# Changing a minibinder against a DUF5004 domain-containing protein

The target is a DUF5004 domain-containing protein from Paenimyroides, possibly a single domain of it: MKKLITLIFLTLICNAVNAQEINMVGQWKVKEIISPKAVENDNIRNMMNGLSESTFHLEQDNSIKITSLNPTEGFRYFTMMANDAIWNFKDNKLTLADKKSKRLIMKVSVSIKDGKTIFTFDETNLVVEVAKTE

The starting design is an 89-residue helical minibinder: MTEKEIKVIIRAIKIANSVLRDTSEEFKDLILEYFGMLHNLKKNGKATKKEKEVLRFIFTTAMQYLAENDEDPEEYEELREAWEKIEKE

Predicted starting complex, target first:
């Protein structure tokens, strides 16, 4: 019991340190969708099929583009939320805001678990494993 | 339903989400449902009664926010016109 608690605590510390050092500029490919139990909604499944083959492009100028090898219609609507968005990364949180209005669109918590980078989309309960491809 | 109308609905969703994101965990789960609704709206061409109830909530929330906080009346009118058309159908 005490060894498990100690390991959990050390893991949390390591994740915090690594997140502070992550260079977010680059291409982040979705490797796996870590969702709640099986999704029974066909429309949500349609969006998730596109997300499963997607890449988040975070540019040096703070622009963002989200692409997919399987751009399903539900996925396309999901990506339209990020149209004309700017990203910022601070305190392990990636935020997307509308460039014109500055209204906050989305918050993504970034963490490292077992050497894997995890994006948690605060507004949608989506959790994905990503890997930087460059 | 046209691509222009879908874009207006997405804008309404963005505004409504900005109001609701910190008020209820229940509403966090709804944003994925909204994208599924858009797919059905595009395919079917018009909203069902249940979809109209969801859209009414979205548009009412967004328009109330704009009326209370926004200096851009054109955005409010664009949402109002789109909602009126959807409700009429």
């Amino acid at each position: 019991m005490k060894k498990l608690i100690t390991l959990i605590f050390l893991t949390l510390i390591c994740n915090a340190v690594n997140a502070q050092e992550i260079n977010m500029v680059g291409q982040w490919k979705v490797k796996e969708i870590i969702s709640p139990k099986a999704v029974e909604n066909d429309n949500i499944r349609n969006m998730m099929n596109g997300l499963s083959e997607s890449t988040f492009h975070l540019e040096q100028d703070n622009s963002i583009k989200i692409t997919s090898l399987n751009p399903t219609e539900g996925f396309r609507y999901f990506t339209m939320m990020a149209n004309d968005a700017i990203w910022n990364f601070k305190d392990n949180k990636l935020t997307l805001a509308d460039k014109k209005s500055k209204r906050l669109i989305m918050k993504v918590s970034v963490s490292i678990k077992d050497g894997k980078t995890i994006f948690t989309f605060d507004e949608t309960n989506l959790v994905v494993e990503v890997a930087k491809t460059e | 339903m046209t691509e222009k109308e879908i874009k207006v609905i997405i804008r309404a969703i963005k505004i409504a989400n900005s109001v609701l994101r910190d008020t209820s965990e229940e509403f966090k789960d709804l944003i994925l449902e909204y994208f599924g609704m858009l797919h059905n709206l595009k395919k079917n061409g018009k909203a069902t009664k249940k979809e109209k109830e969801v859209l009414r909530f979205i548009f009412t929330t967004a328009m109330q926010y704009l009326a209370e906080n926004d200096e851009d009346p054109e955005e409010y009118e664009e949402l109002r016109e789109a909602w009126e058309k959807i409700e009429k159908e």

The target site has a hydrophobic center formed by the helical residues Y77, F78, M80 and M81. Around it lie polar and charged residues, including N43, E73, R76, D98, R103 and E123. The binder meets this surface mainly with helices 1 and 2.

All structures and binding effects here come from computer prediction, not from experiments. Every change is to the binder, and each variant is compared with the working design, the best one so far.

## H39N and L66Y

Problem: Binder H39 rests against target N43 and hydrogen-bonds to E73, while binder L66 grazes target R103. What do asparagine at 39 and tyrosine at 66 do together?

Solution: Computed binding goes down, and the starting design stays. The model cannot place this variant reliably, so neither its contacts nor the responsible change can be identified.

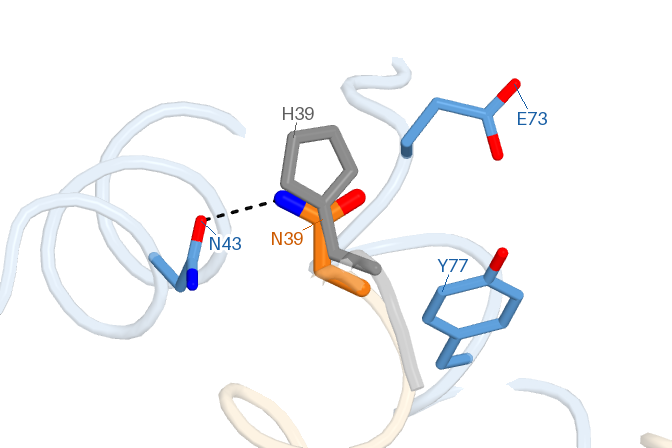
H39N near target N43, E73 and Y77, with the old side chain in gray, the new one in orange and target residues in blue. These views use one predicted model apiece and draw its polar contacts as dashes; the text follows the consensus of the predictions, so the two can differ.

## E33D and Y65Q

Problem: Binder E33 only brushes target I44, as binder Y65 does target R103. Does it matter if both become smaller?

Solution: The pair is predicted to be neutral and is not kept. D33 skims target N41 and I44, and Q65 makes no lasting contact. Both positions probably contribute little here.

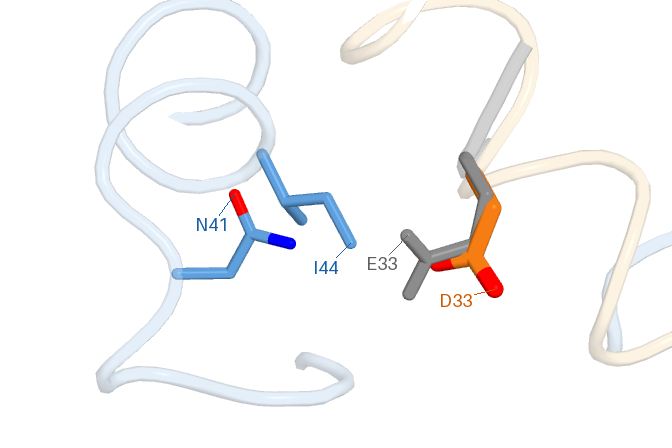
E33D beside target N41 and I44.

## E3Q

Problem: Binder E3 forms a salt bridge with target R76. What happens when its charge is removed?

Solution: Predicted binding is reduced, so E3 stays. No reliable binding arrangement emerges. The charge pair may help position helix 1 in this design.

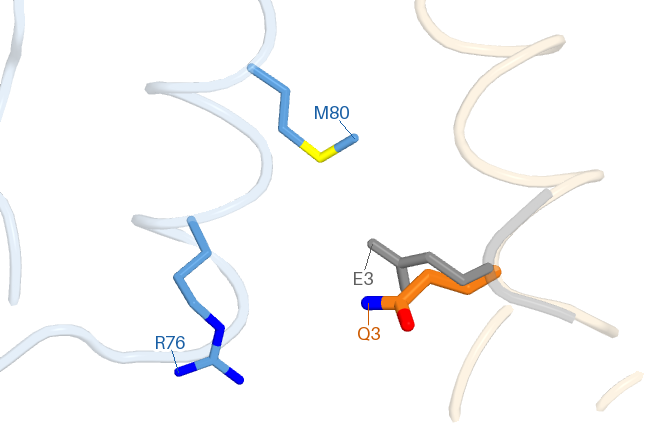
E3Q beside target R76 and M80.

## I10R and R21M

Problem: Binder I10 packs against target M80. Binder R21 pairs with target E123 and hydrogen-bonds to the backbone of L104 and I105. How does the design fare with a charge added at 10 and removed at 21?

Solution: Computed binding drops sharply, and both changes are discarded. The binder's placement becomes uncertain. Crowding a charge against methionine or losing arginine's polar bonds could each be costly, and this variant cannot separate them.

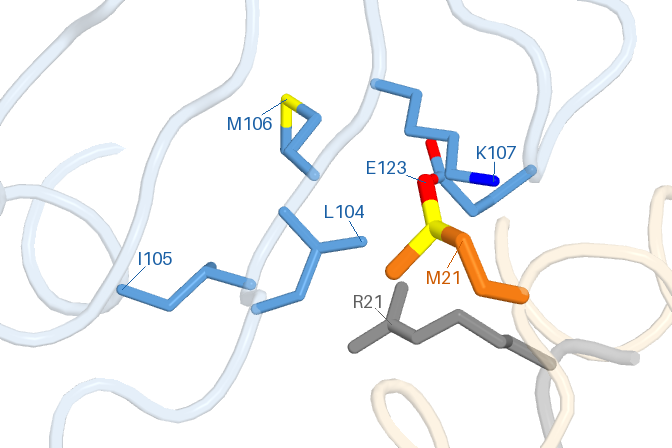
R21M with target L104, I105, M106, K107 and E123.

## K14R

Problem: Binder K14 lies against target M81 and hydrogen-bonds to the backbone of M80 and M81. How does arginine compare?

Solution: Predicted binding is improved, and K14R enters the working design. R14 bonds to the backbone of target M81 and N83, packs on M81 and I105, and forms a salt bridge with D98. Its longer reach and branched tip likely let it serve backbone and acid at once.

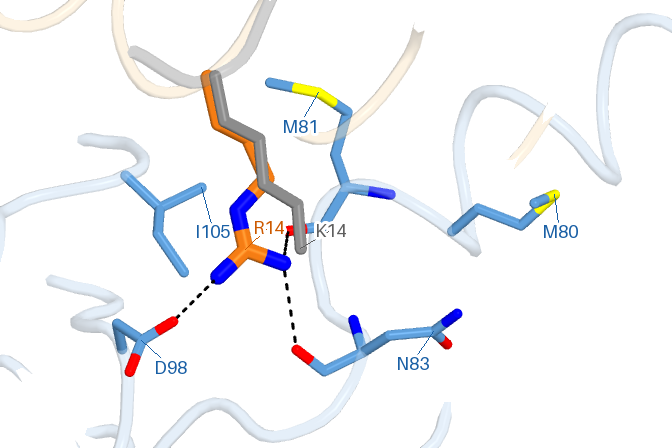
K14R among target M80, M81, N83, D98 and I105.

## K28R

Problem: Binder K28 leans on target E123. What does the same substitution do here?

Solution: Predicted binding is unchanged, so K28 remains for now. R28 leans on the same residue without forming a salt bridge, which may explain why the two are interchangeable.

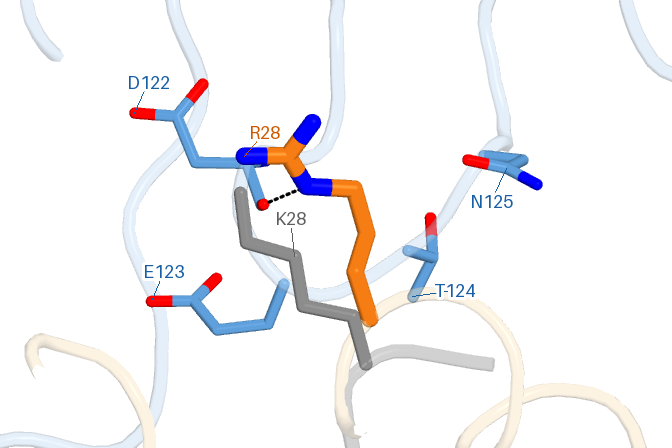
K28R near target D122, E123, T124 and N125.

## R14Q

Problem: Binder R14 engages target M81, N83, D98 and I105. What follows if it becomes an uncharged glutamine?

Solution: The change is predicted to be deleterious, and R14 stays. Q14 keeps the packing and the backbone bond to target M81 but loses N83 and D98. Since lysine also trails arginine, reaching those residues seems to matter more than charge alone.

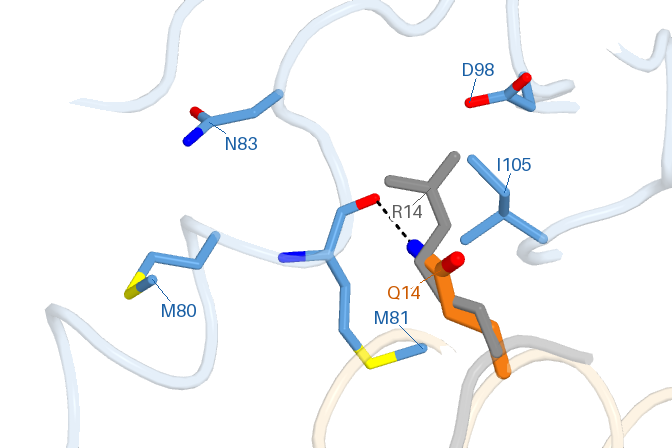
R14Q among target M80, M81, N83, D98 and I105.

## G36A

Problem: Binder G36, in helix 2, hydrogen-bonds through its backbone to target N43. What does adding a methyl group do?

Solution: Computed binding goes up, and G36A is carried forward. The backbone bond persists, and nearby binder H39 gains contact with target N46. Alanine favors helices more than glycine does, so it may steady this stretch while remaining small enough to fit.

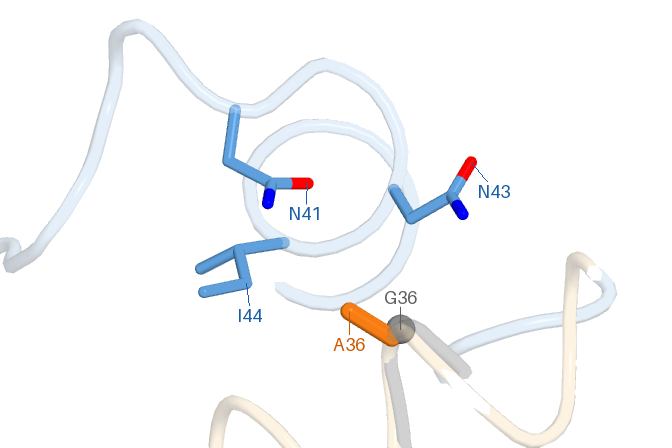
G36A beside target N41, N43 and I44.

## E33N

Problem: Binder E33 has no stable target contact in the working design. Does asparagine make a difference?

Solution: The prediction is neutral, and E33 is retained. N33 just reaches target I44, consistent with a tolerant position at the rim.

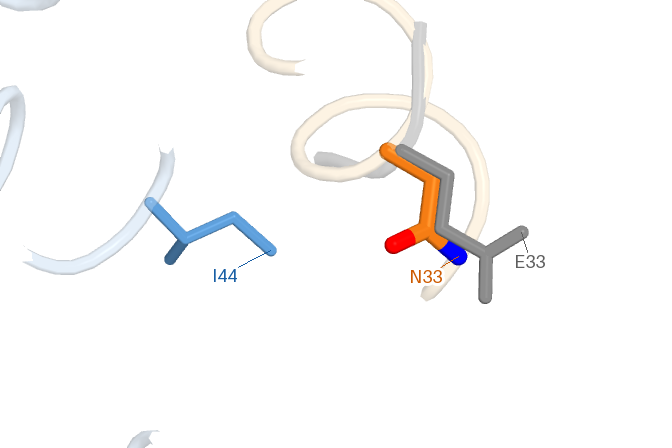
E33N beside target I44.

## E3Q with R14 and A36

Problem: Binder E3 still pairs with target R76. How does glutamine fare in this background?

Solution: Predicted binding is again reduced, and the change is dropped. This time Q3 is seen hydrogen-bonding to target R76, apparently an incomplete substitute for the salt bridge in this design.

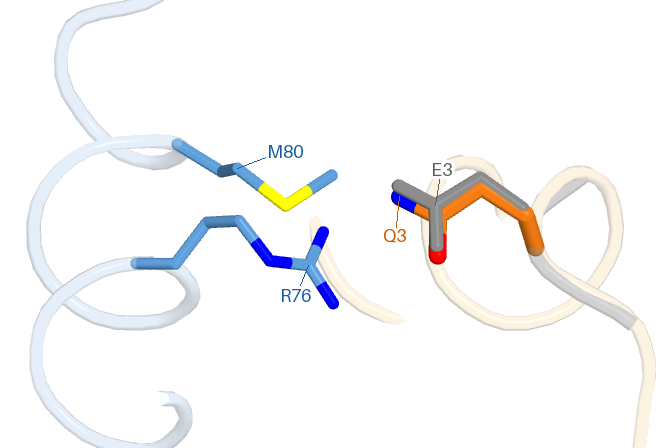
E3Q near target R76 and M80.

## L38K

Problem: Binder L38 packs against target Y77. What is the effect of lysine there?

Solution: The change is predicted to be strongly deleterious, so L38 stays. The model finds no dependable placement. Lysine probably brings a charge into a spot that needs nonpolar packing against the ring, and it may disturb the binder's own fold.

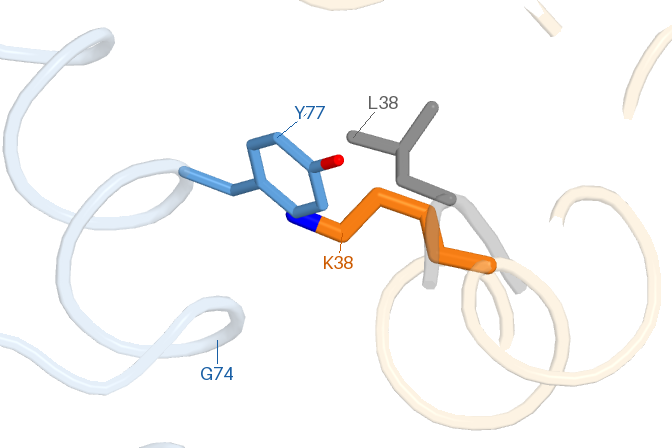
L38K near target G74 and Y77.

## Y65D

Problem: Binder Y65 now rests on target R103. What happens with an acid opposite that arginine?

Solution: Computed binding holds about level, and Y65 is kept. D65 forms a salt bridge with target R103, but binder E75 loses its own. Trading one partner for another likely brings no net gain.

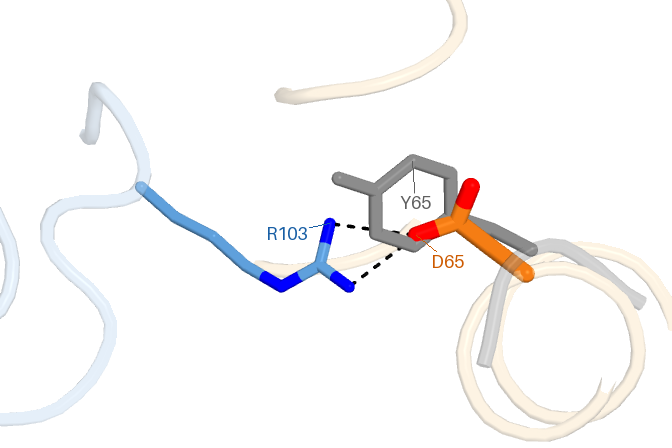
Y65D beside target R103.

## H39I

Problem: Binder H39 hydrogen-bonds to target N43 and packs on N43, N46 and E73. How does a branched, nonpolar side chain compare?

Solution: H39I is predicted to be beneficial and joins the working design. I39 gives up the hydrogen bond but keeps the packing and extends it to target G74 and Y77. Despite its polar neighbors, this pocket seems to reward a close nonpolar fit.

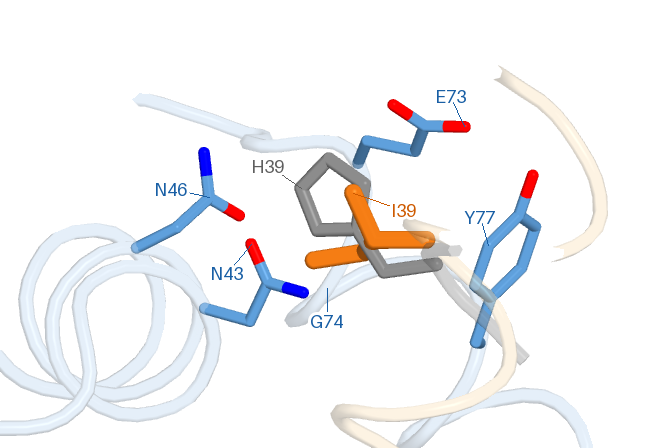
H39I among target N43, N46, E73, G74 and Y77.

## L32S and E33D

Problem: Binder L32 packs on target M47 and T124, while binder E33 grazes target I44. What does shortening both do?

Solution: Computed binding goes down, and neither change is kept. S32 only skims target I44 and M47, D33 still grazes I44, and binder R14 and N17 each lose a bond to the target backbone. Position 33 has tolerated changes before, so lost leucine packing is the likelier cause, though L32S is not tested alone.

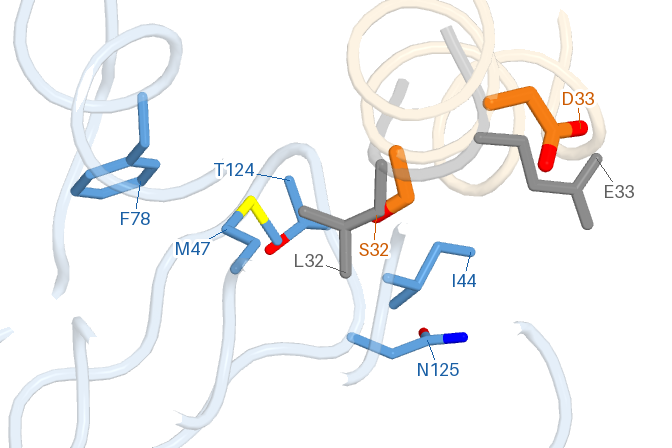
L32S and E33D with target I44, M47, F78, T124 and N125.

## K28R and F35L

Problem: Binder K28 touches target E123, and binder F35 sits among target M47, Y77, F78 and M81. What comes of arginine at 28 with leucine at 35?

Solution: Predicted binding is greatly improved, and both changes are carried forward. R28 still touches target E123. L35 packs on just F78 and M81, while binder I13 gains contact with M81. The earlier neutral K28R result hints at leucine, which might let the helices settle better, but F35L is never tested alone and the contacts do not explain so large a gain.

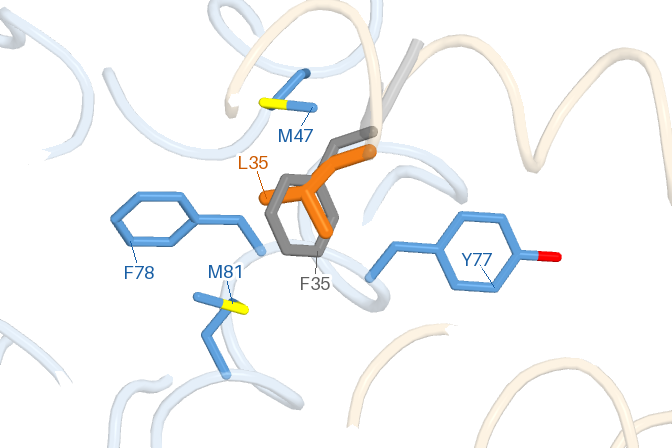
F35L among target M47, Y77, F78 and M81.

## I6A

Problem: Binder I6 lies against target Y77. What happens when it is trimmed to alanine?

Solution: Predicted binding is essentially unchanged, and I6 stays. A6 still reaches target Y77, although binder K7 and I13 lose their contacts with target M80 and M81. Bulk seems optional at position 6.

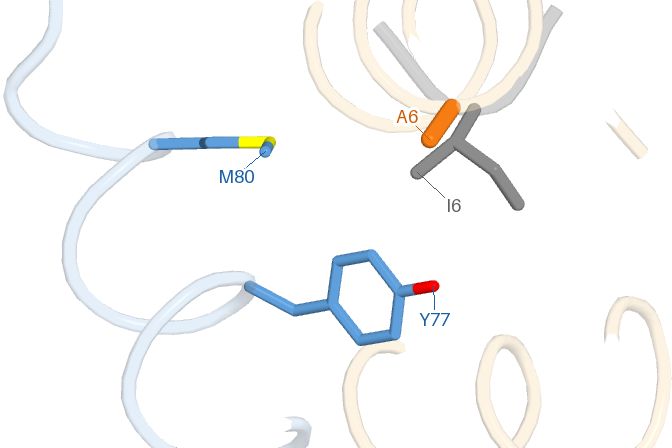
I6A near target Y77 and M80.

## L35M and E75Y

Problem: Binder L35 packs on target F78 and M81, and binder E75 forms a salt bridge with target R103. How do methionine and tyrosine fare in their places?

Solution: Together they are predicted to be deleterious and are set aside. M35 keeps the same partners, whereas Y75 has no stable contact. The lost salt bridge, a looser fit from flexible methionine, or both could be responsible.

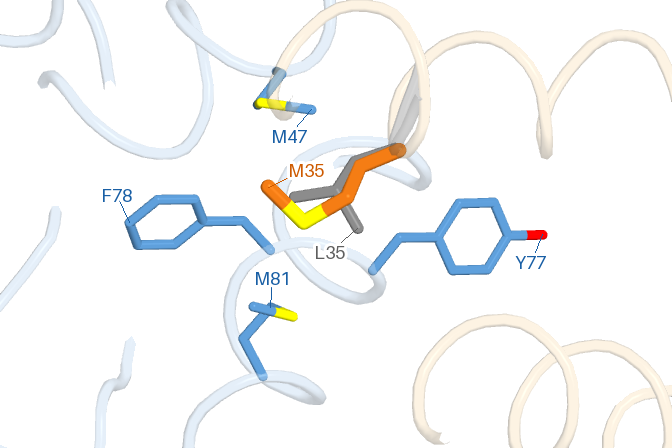
L35M among target M47, Y77, F78 and M81.

## N40E

Problem: Binder N40 hydrogen-bonds to target N43. What does glutamate do there?

Solution: The change is predicted to be neutral and is not adopted. E40 also bonds to target N43, while the backbone bond from binder A36 disappears. Either polar side chain appears adequate.

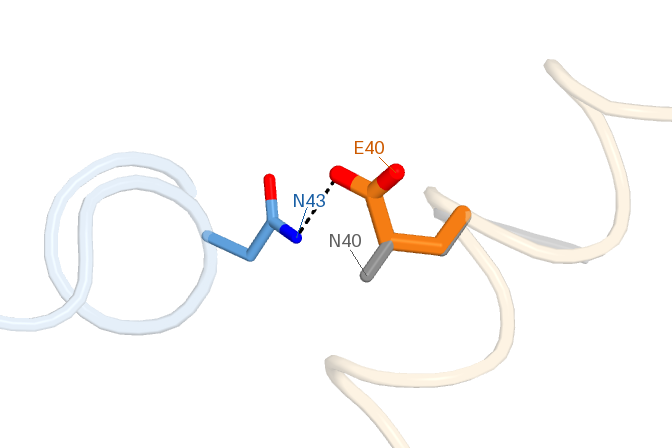
N40E beside target N43.

## E3Q with R14, R28, L35, A36 and I39

Problem: Binder E3 retains its salt bridge with target R76. What does glutamine do in the present working design?

Solution: This time predicted binding is unchanged, and E3 remains. Q3 leaves target R76 and only brushes M80. The improved interface may depend less on this peripheral bridge, a reminder that a change's effect depends on its background.

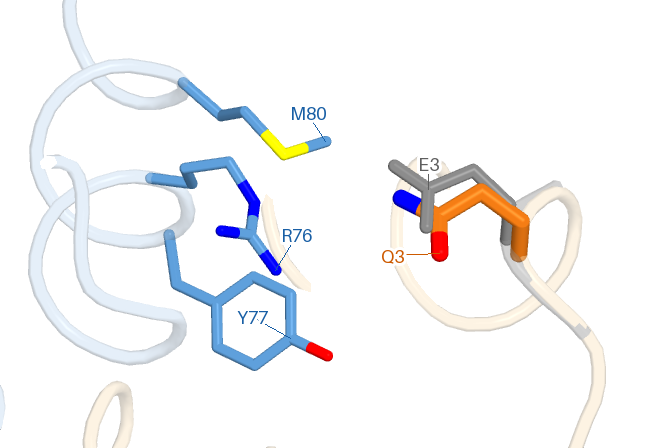
E3Q with target R76, Y77 and M80.

## The resulting design

The best design overall carries K14R, K28R, F35L, G36A and H39I. Its predicted binding is far better than the starting design's, and its interface is modelled with confidence.

Its sequence is: MTEKEIKVIIRAIRIANSVLRDTSEEFRDLILEYLAMLINLKKNGKATKKEKEVLRFIFTTAMQYLAENDEDPEEYEELREAWEKIEKE

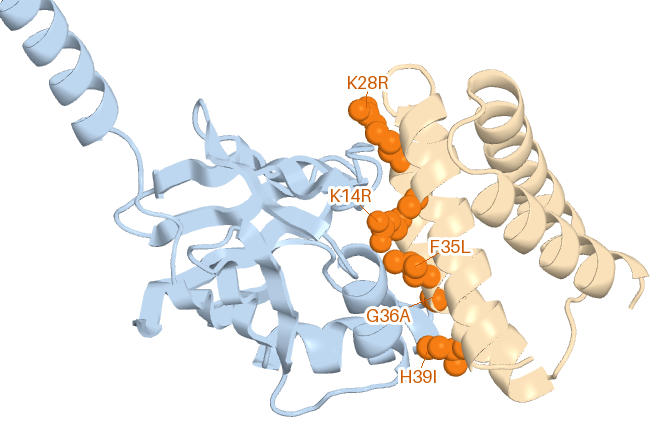
The final complex, with the target in pale blue, the binder in pale orange and side chains that differ from the start as orange spheres.

## What this target wants from a binder

The predictions favor nonpolar side chains over the target's Y77, F78, M80 and M81, supplied by binder I10, L32, L35, L38 and I39. Fit seems to count for more than size: the best design has leucine at 35, isoleucine at 39 and a small, helix-friendly alanine at 36.

Around that center, they favor arginine at binder position 14, reaching target D98 and the nearby backbone. The best model also pairs binder R21 with target D122 and E123, and binder E75 with target R103, though neither position is tested alone. An acid at position 3, facing target R76, helps in the earlier designs but looks dispensable in the best one. Binder positions 6, 28, 33, 40 and 65 appear tolerant of the changes tried.

The predictions argue against lysine at 38 and glutamine at 14. Less certainly, because these changes come in pairs, they warn against a charge at 10, a small polar residue at 32 or 39, and giving up the salt bridges at 21 and 75.